Minibinder design against a bacterial HPt domain

The target was a bacterial protein containing an HPt (histidine phosphotransfer) domain. Its binding site was mostly helical, with both hydrophobic and charged side chains.

Target sequence: MQIQNLADNLGLDVEDFNEVFEIYRETTSSDLEELKRALDQGDAEKVHQKAHSIKGASGNLGLNELFELAKEIDDSARVNSLNGLESLVQAFYEKYERLVEEFGKGS

Starting minibinder, 89 residues: MKEKIEEIIKVLEELIEKYGDNAVKRIMIFILRKIIEDGKVTKEQKEALLRMIENEVAEAEKYPGEDEAWLLAKLRVLLRILEKLFEAL

Predicted starting complex, target first:
């Protein structure tokens, strides 16, 4: 995934896109913590709320793999189906952490 | 143009304060401030901002709160202001 192409899609240079990505990272890290906690508690509404937020942010930045995973989690939680979501959340987290490392401002 | 964009930013900041922070509103504010700083807006920026507002409207329609009508009205006004502003530019 090429950072220049993502920046171009928002009408930003790479430096400005790095600022936007940091906003995404801060909020998505918080949303993932809440989502994991809600999943452990069986709270499908909260899982849906947080997955939907992550899905929207990922999609608007053009992070398609993360968008698709979040969409799958969101769609299942929306119909109160939490079975198997732990593996999807783990897959999201692994791809997310790899992306943060690839775009990392502090790496 | 600047005055209208500043108005939009103020409403987004109010929404963040009242309903909590989210990435999309913060990103919109960042892009809007970049437009003021540059004195111009690109097609890609217009499209991104309109899409983000449309998504916020859809989100508000799905997660009703006690102030849902007020929130939705504010977001629809923002969408209308943005559309009109970008037609003029």
């Amino acid at each position: 995934m090429q950072i220049q192409n993502l920046a171009d899609n928002l009408g930003l240079d790479v430096e400005d896109f790095n600022e936007v990505f940091e906003i995404y990272r801060e909020t998505t890290s918080s949303d993932l913590e809440e989502l994991k906690r809600a999943l452990d508690q069986g709270d499908a509404e909260k899982v849906h709320q947080k997955a939907h937020s992550i899905k929207g942010a990922s999609g608007n930045l053009g992070l398609n793999e993360l968008f698709e995973l979040a969409k799958e989690i969101d769609d299942s939680a929306r119909v109160n189906s939490l079975n198997g979501l732990e593996s999807l959340v783990q897959a999201f987290y692994e791809k997310y952490e790899r992306l943060v490392e690839e775009f990392g401002k502090g790496s | 143009m600047k005055e209208k964009i500043e108005e939009i930013i103020k409403v987004l900041e109010e929404l963040i304060e009242k309903y909590g922070d989210n990435a999309v509103k913060r990103i919109m504010i960042f892009i809007l401030r970049k437009i003021i700083e540059d004195g111009k807006v690109t097609k890609e920026q217009k499209e991104a901002l309109l899409r983000m507002i449309e998504n916020e409207v859809a989100e508000a329609e799905k997660y009703p709160g006690e102030d849902e009508a007020w929130l939705l009205a504010k977001l629809r006004v923002l969408l209308r202001i943005l559309e009109k502003l970008f037609e003029a530019l």

The site included the target's nonpolar L10, L12, V20, I23, A57 and L61, acidic D16, E19 and E26, and polar H52 and N60. The binder faced it with helices 2 and 3. All structures and binding effects were computed, not measured. Each candidate was made from the best design so far, called the parent, and compared with it. Residues below belong to the binder unless marked as the target's.

The first candidate combined R26P, I31S, E44D and A48G. R26 had packed against target I23 and formed a salt bridge with target E26, while the others had grazed the target's stretch from D8 to L12. The predicted outcome, relative to the parent, was a large loss. No reliable binding pose emerged. Proline and glycine both tend to destabilize helices, which may have compounded the missing salt bridge.

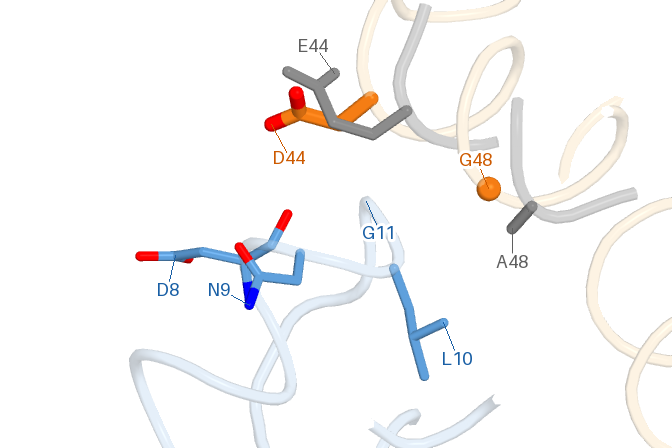
E44D and A48G near target D8, N9, L10 and G11, with old side chains gray, new ones orange and target residues blue. Throughout, dashed lines are the polar contacts of just the one model drawn; a bond that most other predictions lack is treated as absent in the text.

A23L, R26D, I27L and A48L came next. A23 had rested on target T27, R26 had paired with target E26, I27 had met target V20 and I23, and A48 had brushed target L10. Modelled binding was judged far worse than the parent's, and the binder could not be placed with confidence. D26 may have repelled target E26, and leucines may have crowded the alanine sites.

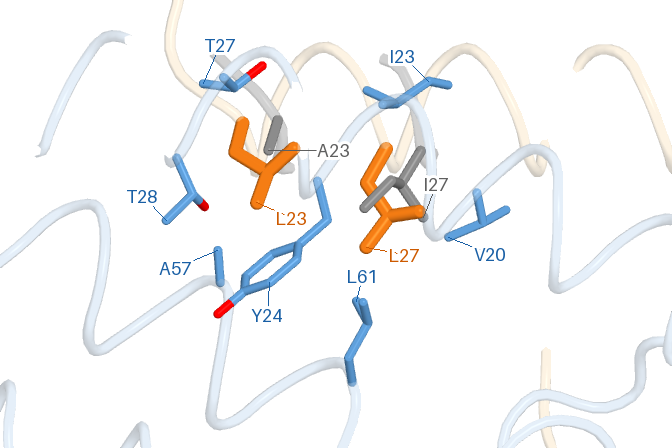
A23L and I27L near target V20, I23, Y24 and T27.

T42S and F86E changed two loop residues. T42 had lightly touched target G11, and F86 had no lasting target contact. Together they raised predicted affinity, and this candidate became the parent. S42 kept the light touch, while I31 now packed against target L12. The contacts did not clearly explain the gain.

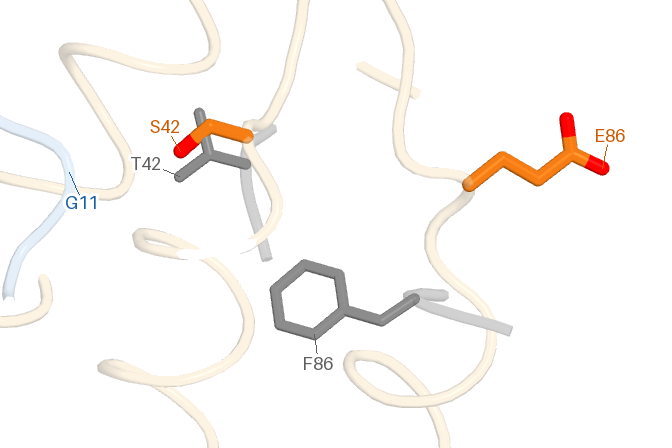
T42S and F86E, with target G11.

M52W and K62D altered helix 3, where M52 had lain against target N60 and K62 had no steady partner in this parent. The computed result was a loss. W52 reached target L10 and hydrogen-bonded to the backbone of target N60, but A48 lost its own packing on target L10. The bulky ring may have displaced a useful contact.

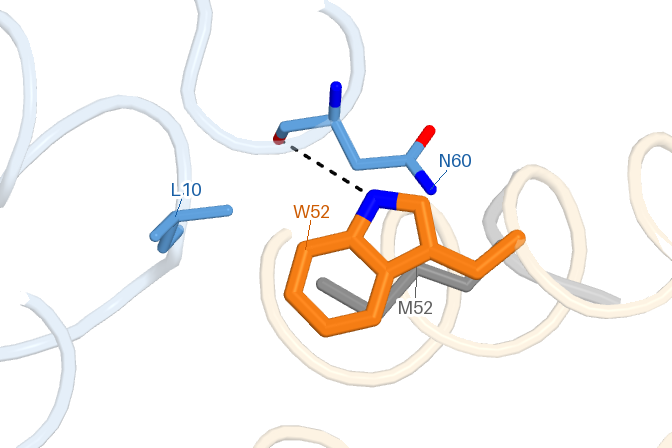
M52W beside target L10 and N60.

I27F was paired with L79K. I27 had touched target V20 and I23, whereas L79, in helix 4, made no regular target contact. Predicted binding was judged better, and both mutations were carried forward. F27 kept the old contacts and added target Y24, A57 and L61. F30 replaced I31 against target L12, while N55 and Y63 lost contacts with target N60 and R78, respectively. The ring probably filled the hydrophobic patch more fully, although L79K was not tested separately.

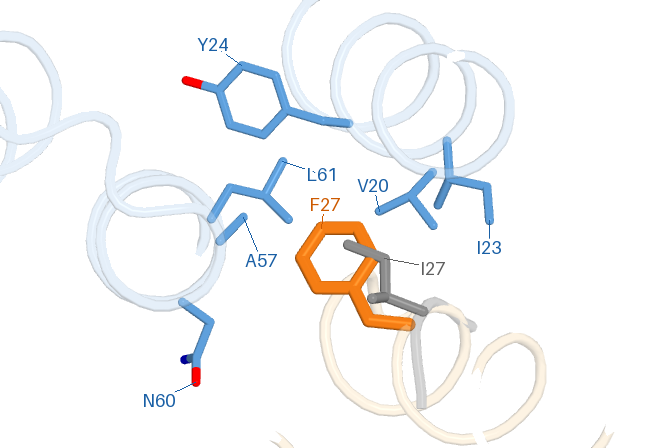
I27F among target V20, I23, Y24, A57 and L61.

K34Q and E44F replaced a lysine salt-bridged to target D16 and a glutamate skimming target D8 to G11. They sharply lowered predicted affinity, leaving no dependable pose. Losing the charge pair, or putting a large ring beside that partly polar stretch, could have been responsible.

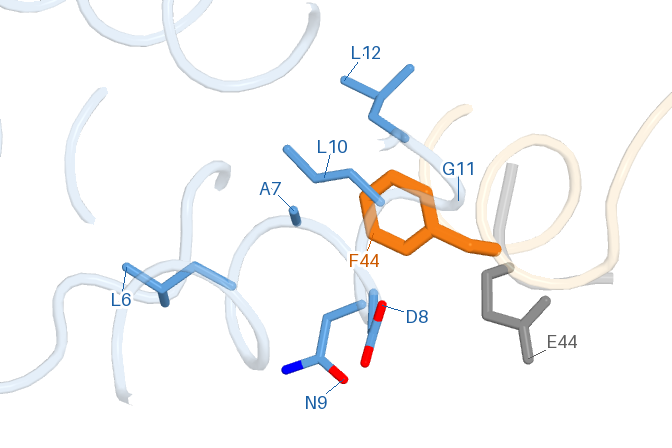
E44F laid onto the parent's pose, near target L6 to L12.

K25Y and V41P changed residues with no persistent target contacts. Against the parent, the predicted outcome was a wash, so the parent stayed. Neither new residue engaged the target. N55 gained a hydrogen bond to target N60, while E59 lost one to target H52.

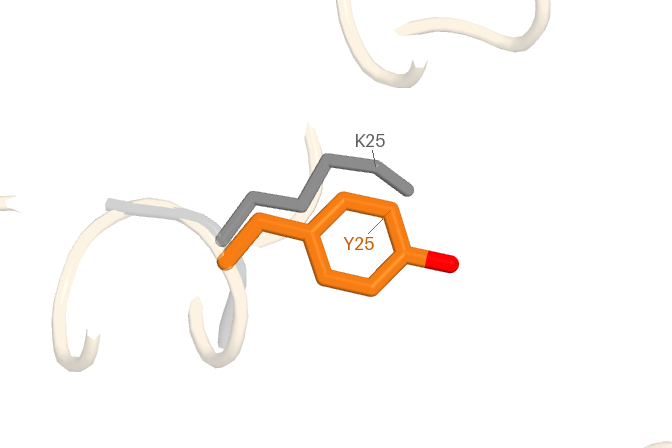
K25Y, with no target residue close enough to draw.

Another candidate carried F27W, S42Q, E44W and A48S. F27 had occupied the hydrophobic patch, S42 and E44 had lain loosely near target G11, and A48 had packed against target L10. Its computed binding was far worse, with no trustworthy pose. Either tryptophan might have been too large, and serine was less suited to a leucine neighbor.

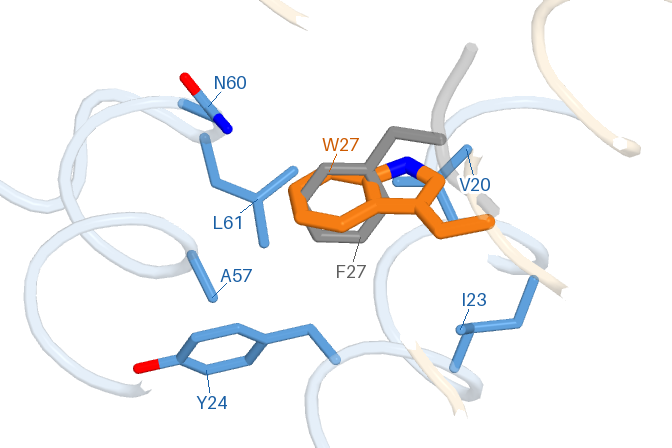
F27W among target V20, I23, Y24, A57 and L61.

F27I and L82Y returned the patch-covering residue to isoleucine and changed a helix 4 position outside the interface. This greatly lowered modelled affinity. I27 retained target V20 and I23 but lost target Y24, A57 and L61, and new contacts from V24 and N55 to target N60 apparently did not compensate. Y82 may also have disturbed the binder's fold.

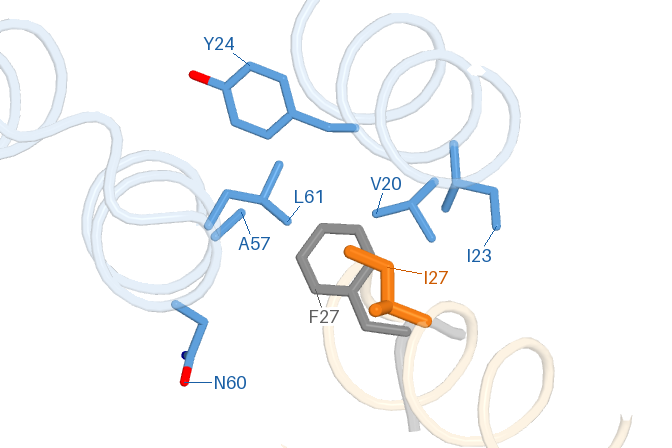
F27I among target V20, I23, Y24, A57 and L61.

F27M and F30Y changed both rings on helix 2. Beside F27 on the patch, F30 had covered target L12, D16, E19 and V20. The predicted result was a loss relative to the parent. M27 missed target I23 and A57, while Y30 hydrogen-bonded to target D16 but left target L12. The added bond seemingly did not repay the lost nonpolar packing.

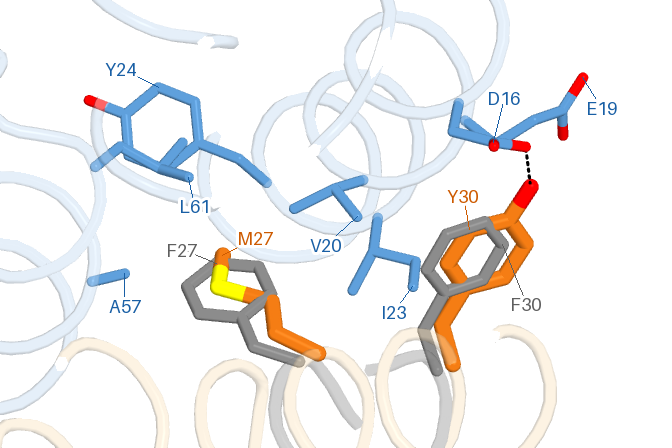
F27M and F30Y near target D16, E19, V20, Y24 and L61.

K34R, E44S, N55L and E59K were tried together. K34 had paired with target D16, and E59 had hydrogen-bonded to target H52, while E44 and N55 made only glancing contacts. Binding was predicted to be far worse, and no pose was convincing. The charge reversal at position 59 was one plausible cause, since the target carried basic K55 and R78 in that region.

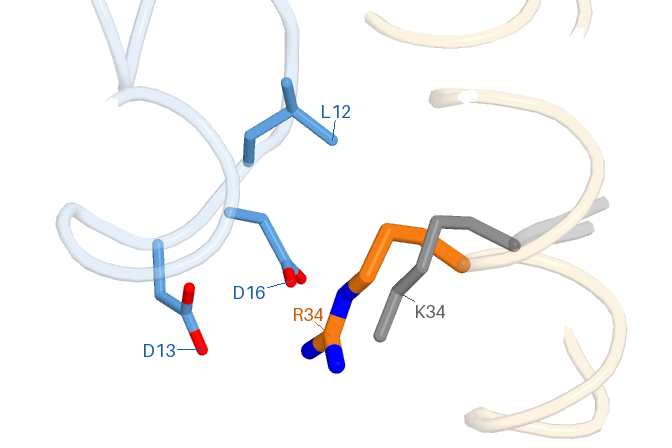
K34R laid onto the parent's pose, near target L12, D13 and D16.

D21N, R26N, F30H and K62H followed. D21 and K62 had grazed target T27 and H52, respectively, R26 had bridged to target E26, and F30 had spanned target L12, D16, E19 and V20. The set lowered expected affinity steeply. N26 lost the salt bridge and H30 kept only target V20. Those losses probably outweighed the additions, which included H62 packing on target H52 and K34 pairing with target D13.

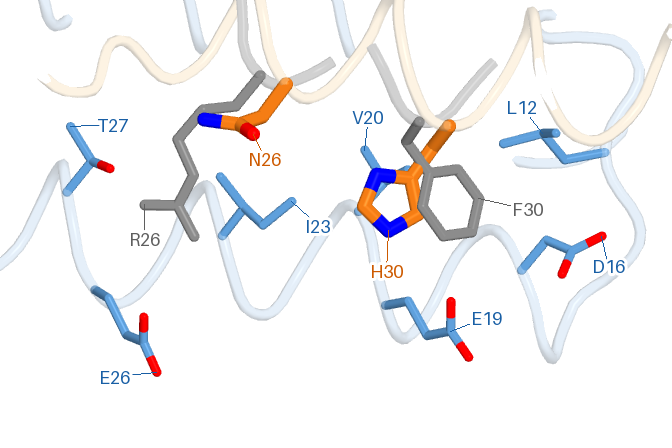
F30H and R26N near target L12, D16, V20, I23 and E26.

F27S and F30S put serines in place of the rings flanking target V20. The computed outcome was a large loss, without a reliable pose. Small polar side chains presumably could not cover this hydrophobic surface.

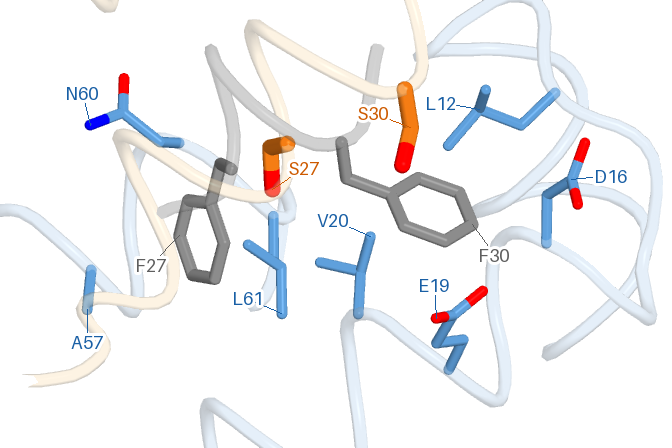
F27S and F30S near target L12, D16, V20, A57 and L61.

V11E, D21N, F27I and M52F formed the next candidate. V11 had no steady partner, D21 had brushed target T27, F27 had filled the patch, and M52 had met target N60. Modelled binding was judged worse than the parent's. F52 added target L10, but I27 lacked target Y24 and A57, and F30 slipped off target L12. Reduced coverage of the patch was again a likely contributor.

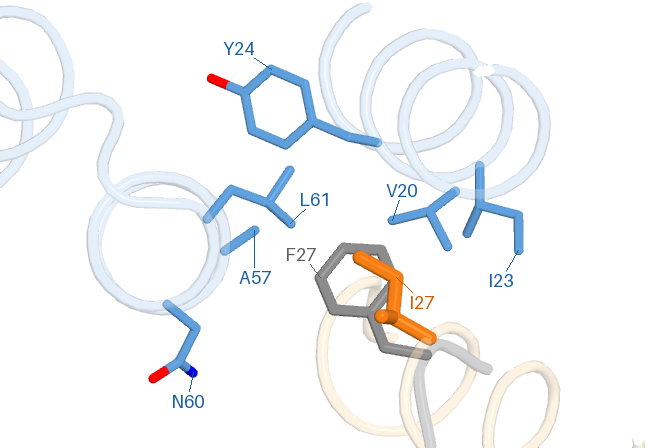
F27I beside target V20, I23, Y24, A57 and L61.

V11E and F27I were also combined with M52I and W70Y. Of the old residues, only F27, on the patch, and M52, on target N60, had consistently touched the target. This combination lowered predicted affinity by a wide margin. I52 stayed on target N60, but I27 held only target V20 and L61, and E59 lost its hydrogen bond to target H52. The mutations outside the interface may also have weakened the fold.

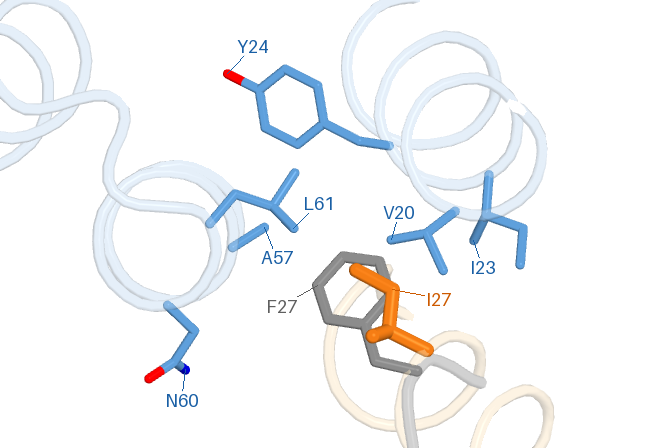
F27I with target V20, I23, Y24, A57, N60 and L61.

K25Y and V41P returned alongside N55Y and L78A. N55 had sat loosely by target G56 and N60, and the others had no lasting target contacts. The predicted outcome was a gain, and all four mutations passed into the new parent. Y55 packed against target G56 and N60. Elsewhere, V24 met target N60, I31 met target L12, and R51 hydrogen-bonded to the backbone of target N9. Glycine leaves room for a ring to lie against a helix, and K25Y with V41P had been neutral, so N55Y was the likeliest cause, though L78A could have contributed.

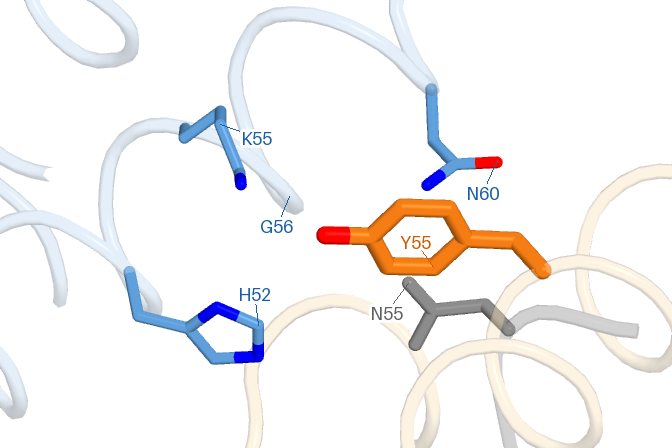
N55Y near target H52, K55, G56 and N60.

A23H and V24L enlarged an alanine resting on target T27 and a valine on target G56 and N60. Computed binding was judged far worse than the parent's. H23 added packing on target A57 and a hydrogen bond to its backbone, but L24 lost target G56. Larger side chains may have kept this end of helix 2 from seating closely.

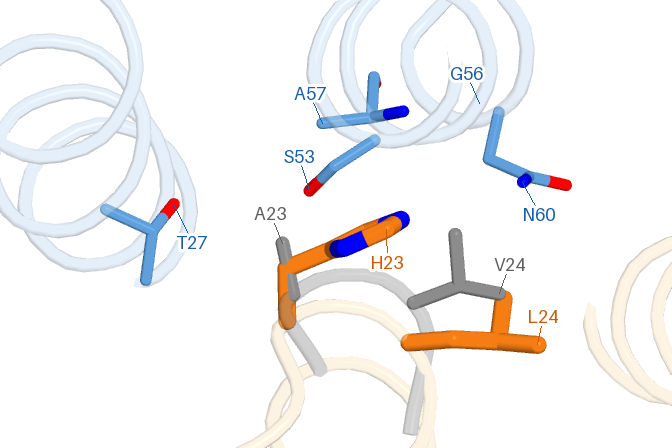
A23H and V24L near target T27, G56, A57 and N60.

V24I, F27I, F30Y and K34R altered the face of helix 2 that had run from target G56 and N60, across the patch, to target D16. They lowered predicted affinity. R34 preserved the salt bridge and Y30 hydrogen-bonded to target D16, but I24 lost target N60, I27 lost target Y24 and A57, and Y30 lost target L12. Poorer packing was the probable reason.

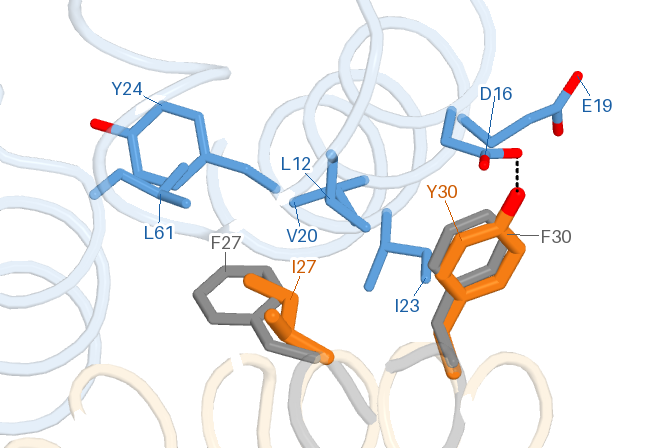
F30Y and F27I near target L12, D16, V20, I23, Y24 and L61.

The best design overall carried K25Y, I27F, V41P, T42S, N55Y, L78A, L79K and F86E. It was predicted to bind far better than the starting design, and its interface was modelled with confidence.

Final sequence: MKEKIEEIIKVLEELIEKYGDNAVYRFMIFILRKIIEDGKPSKEQKEALLRMIEYEVAEAEKYPGEDEAWLLAKLRVAKRILEKLEEAL

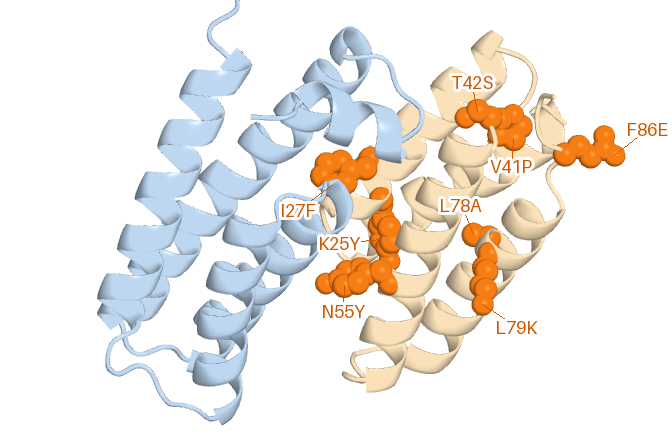
The final complex, with the target pale blue, the binder pale orange and side chains that differ from the start as orange spheres.

The predictions favored a binder centered on two phenylalanines, with F27 against target V20, I23, Y24, A57 and L61, and F30 across target L12, D16, E19 and V20. Positive charges flanked them, R26 pairing with target E26 and K34 with target D16. On helix 3, the favored arrangement had an aromatic residue at 55 over target G56 and N60, methionine at 52, and hydrogen bonds from Q45, R51 and E59 to target G11, N9 and H52, respectively. Compact nonpolar residues suited positions 23, 24 and 48.

The predictions disfavored candidates that replaced either phenylalanine, removed the flanking charges, reversed the charge at 59, enlarged the compact positions, or put proline or glycine into the contacting helices. Every candidate that changed E44 also fared far worse, despite its faint contacts. Because mutations always came in groups, these preferences remained inferences, but an added hydrogen bond repeatedly failed to rescue predicted binding when packing was lost.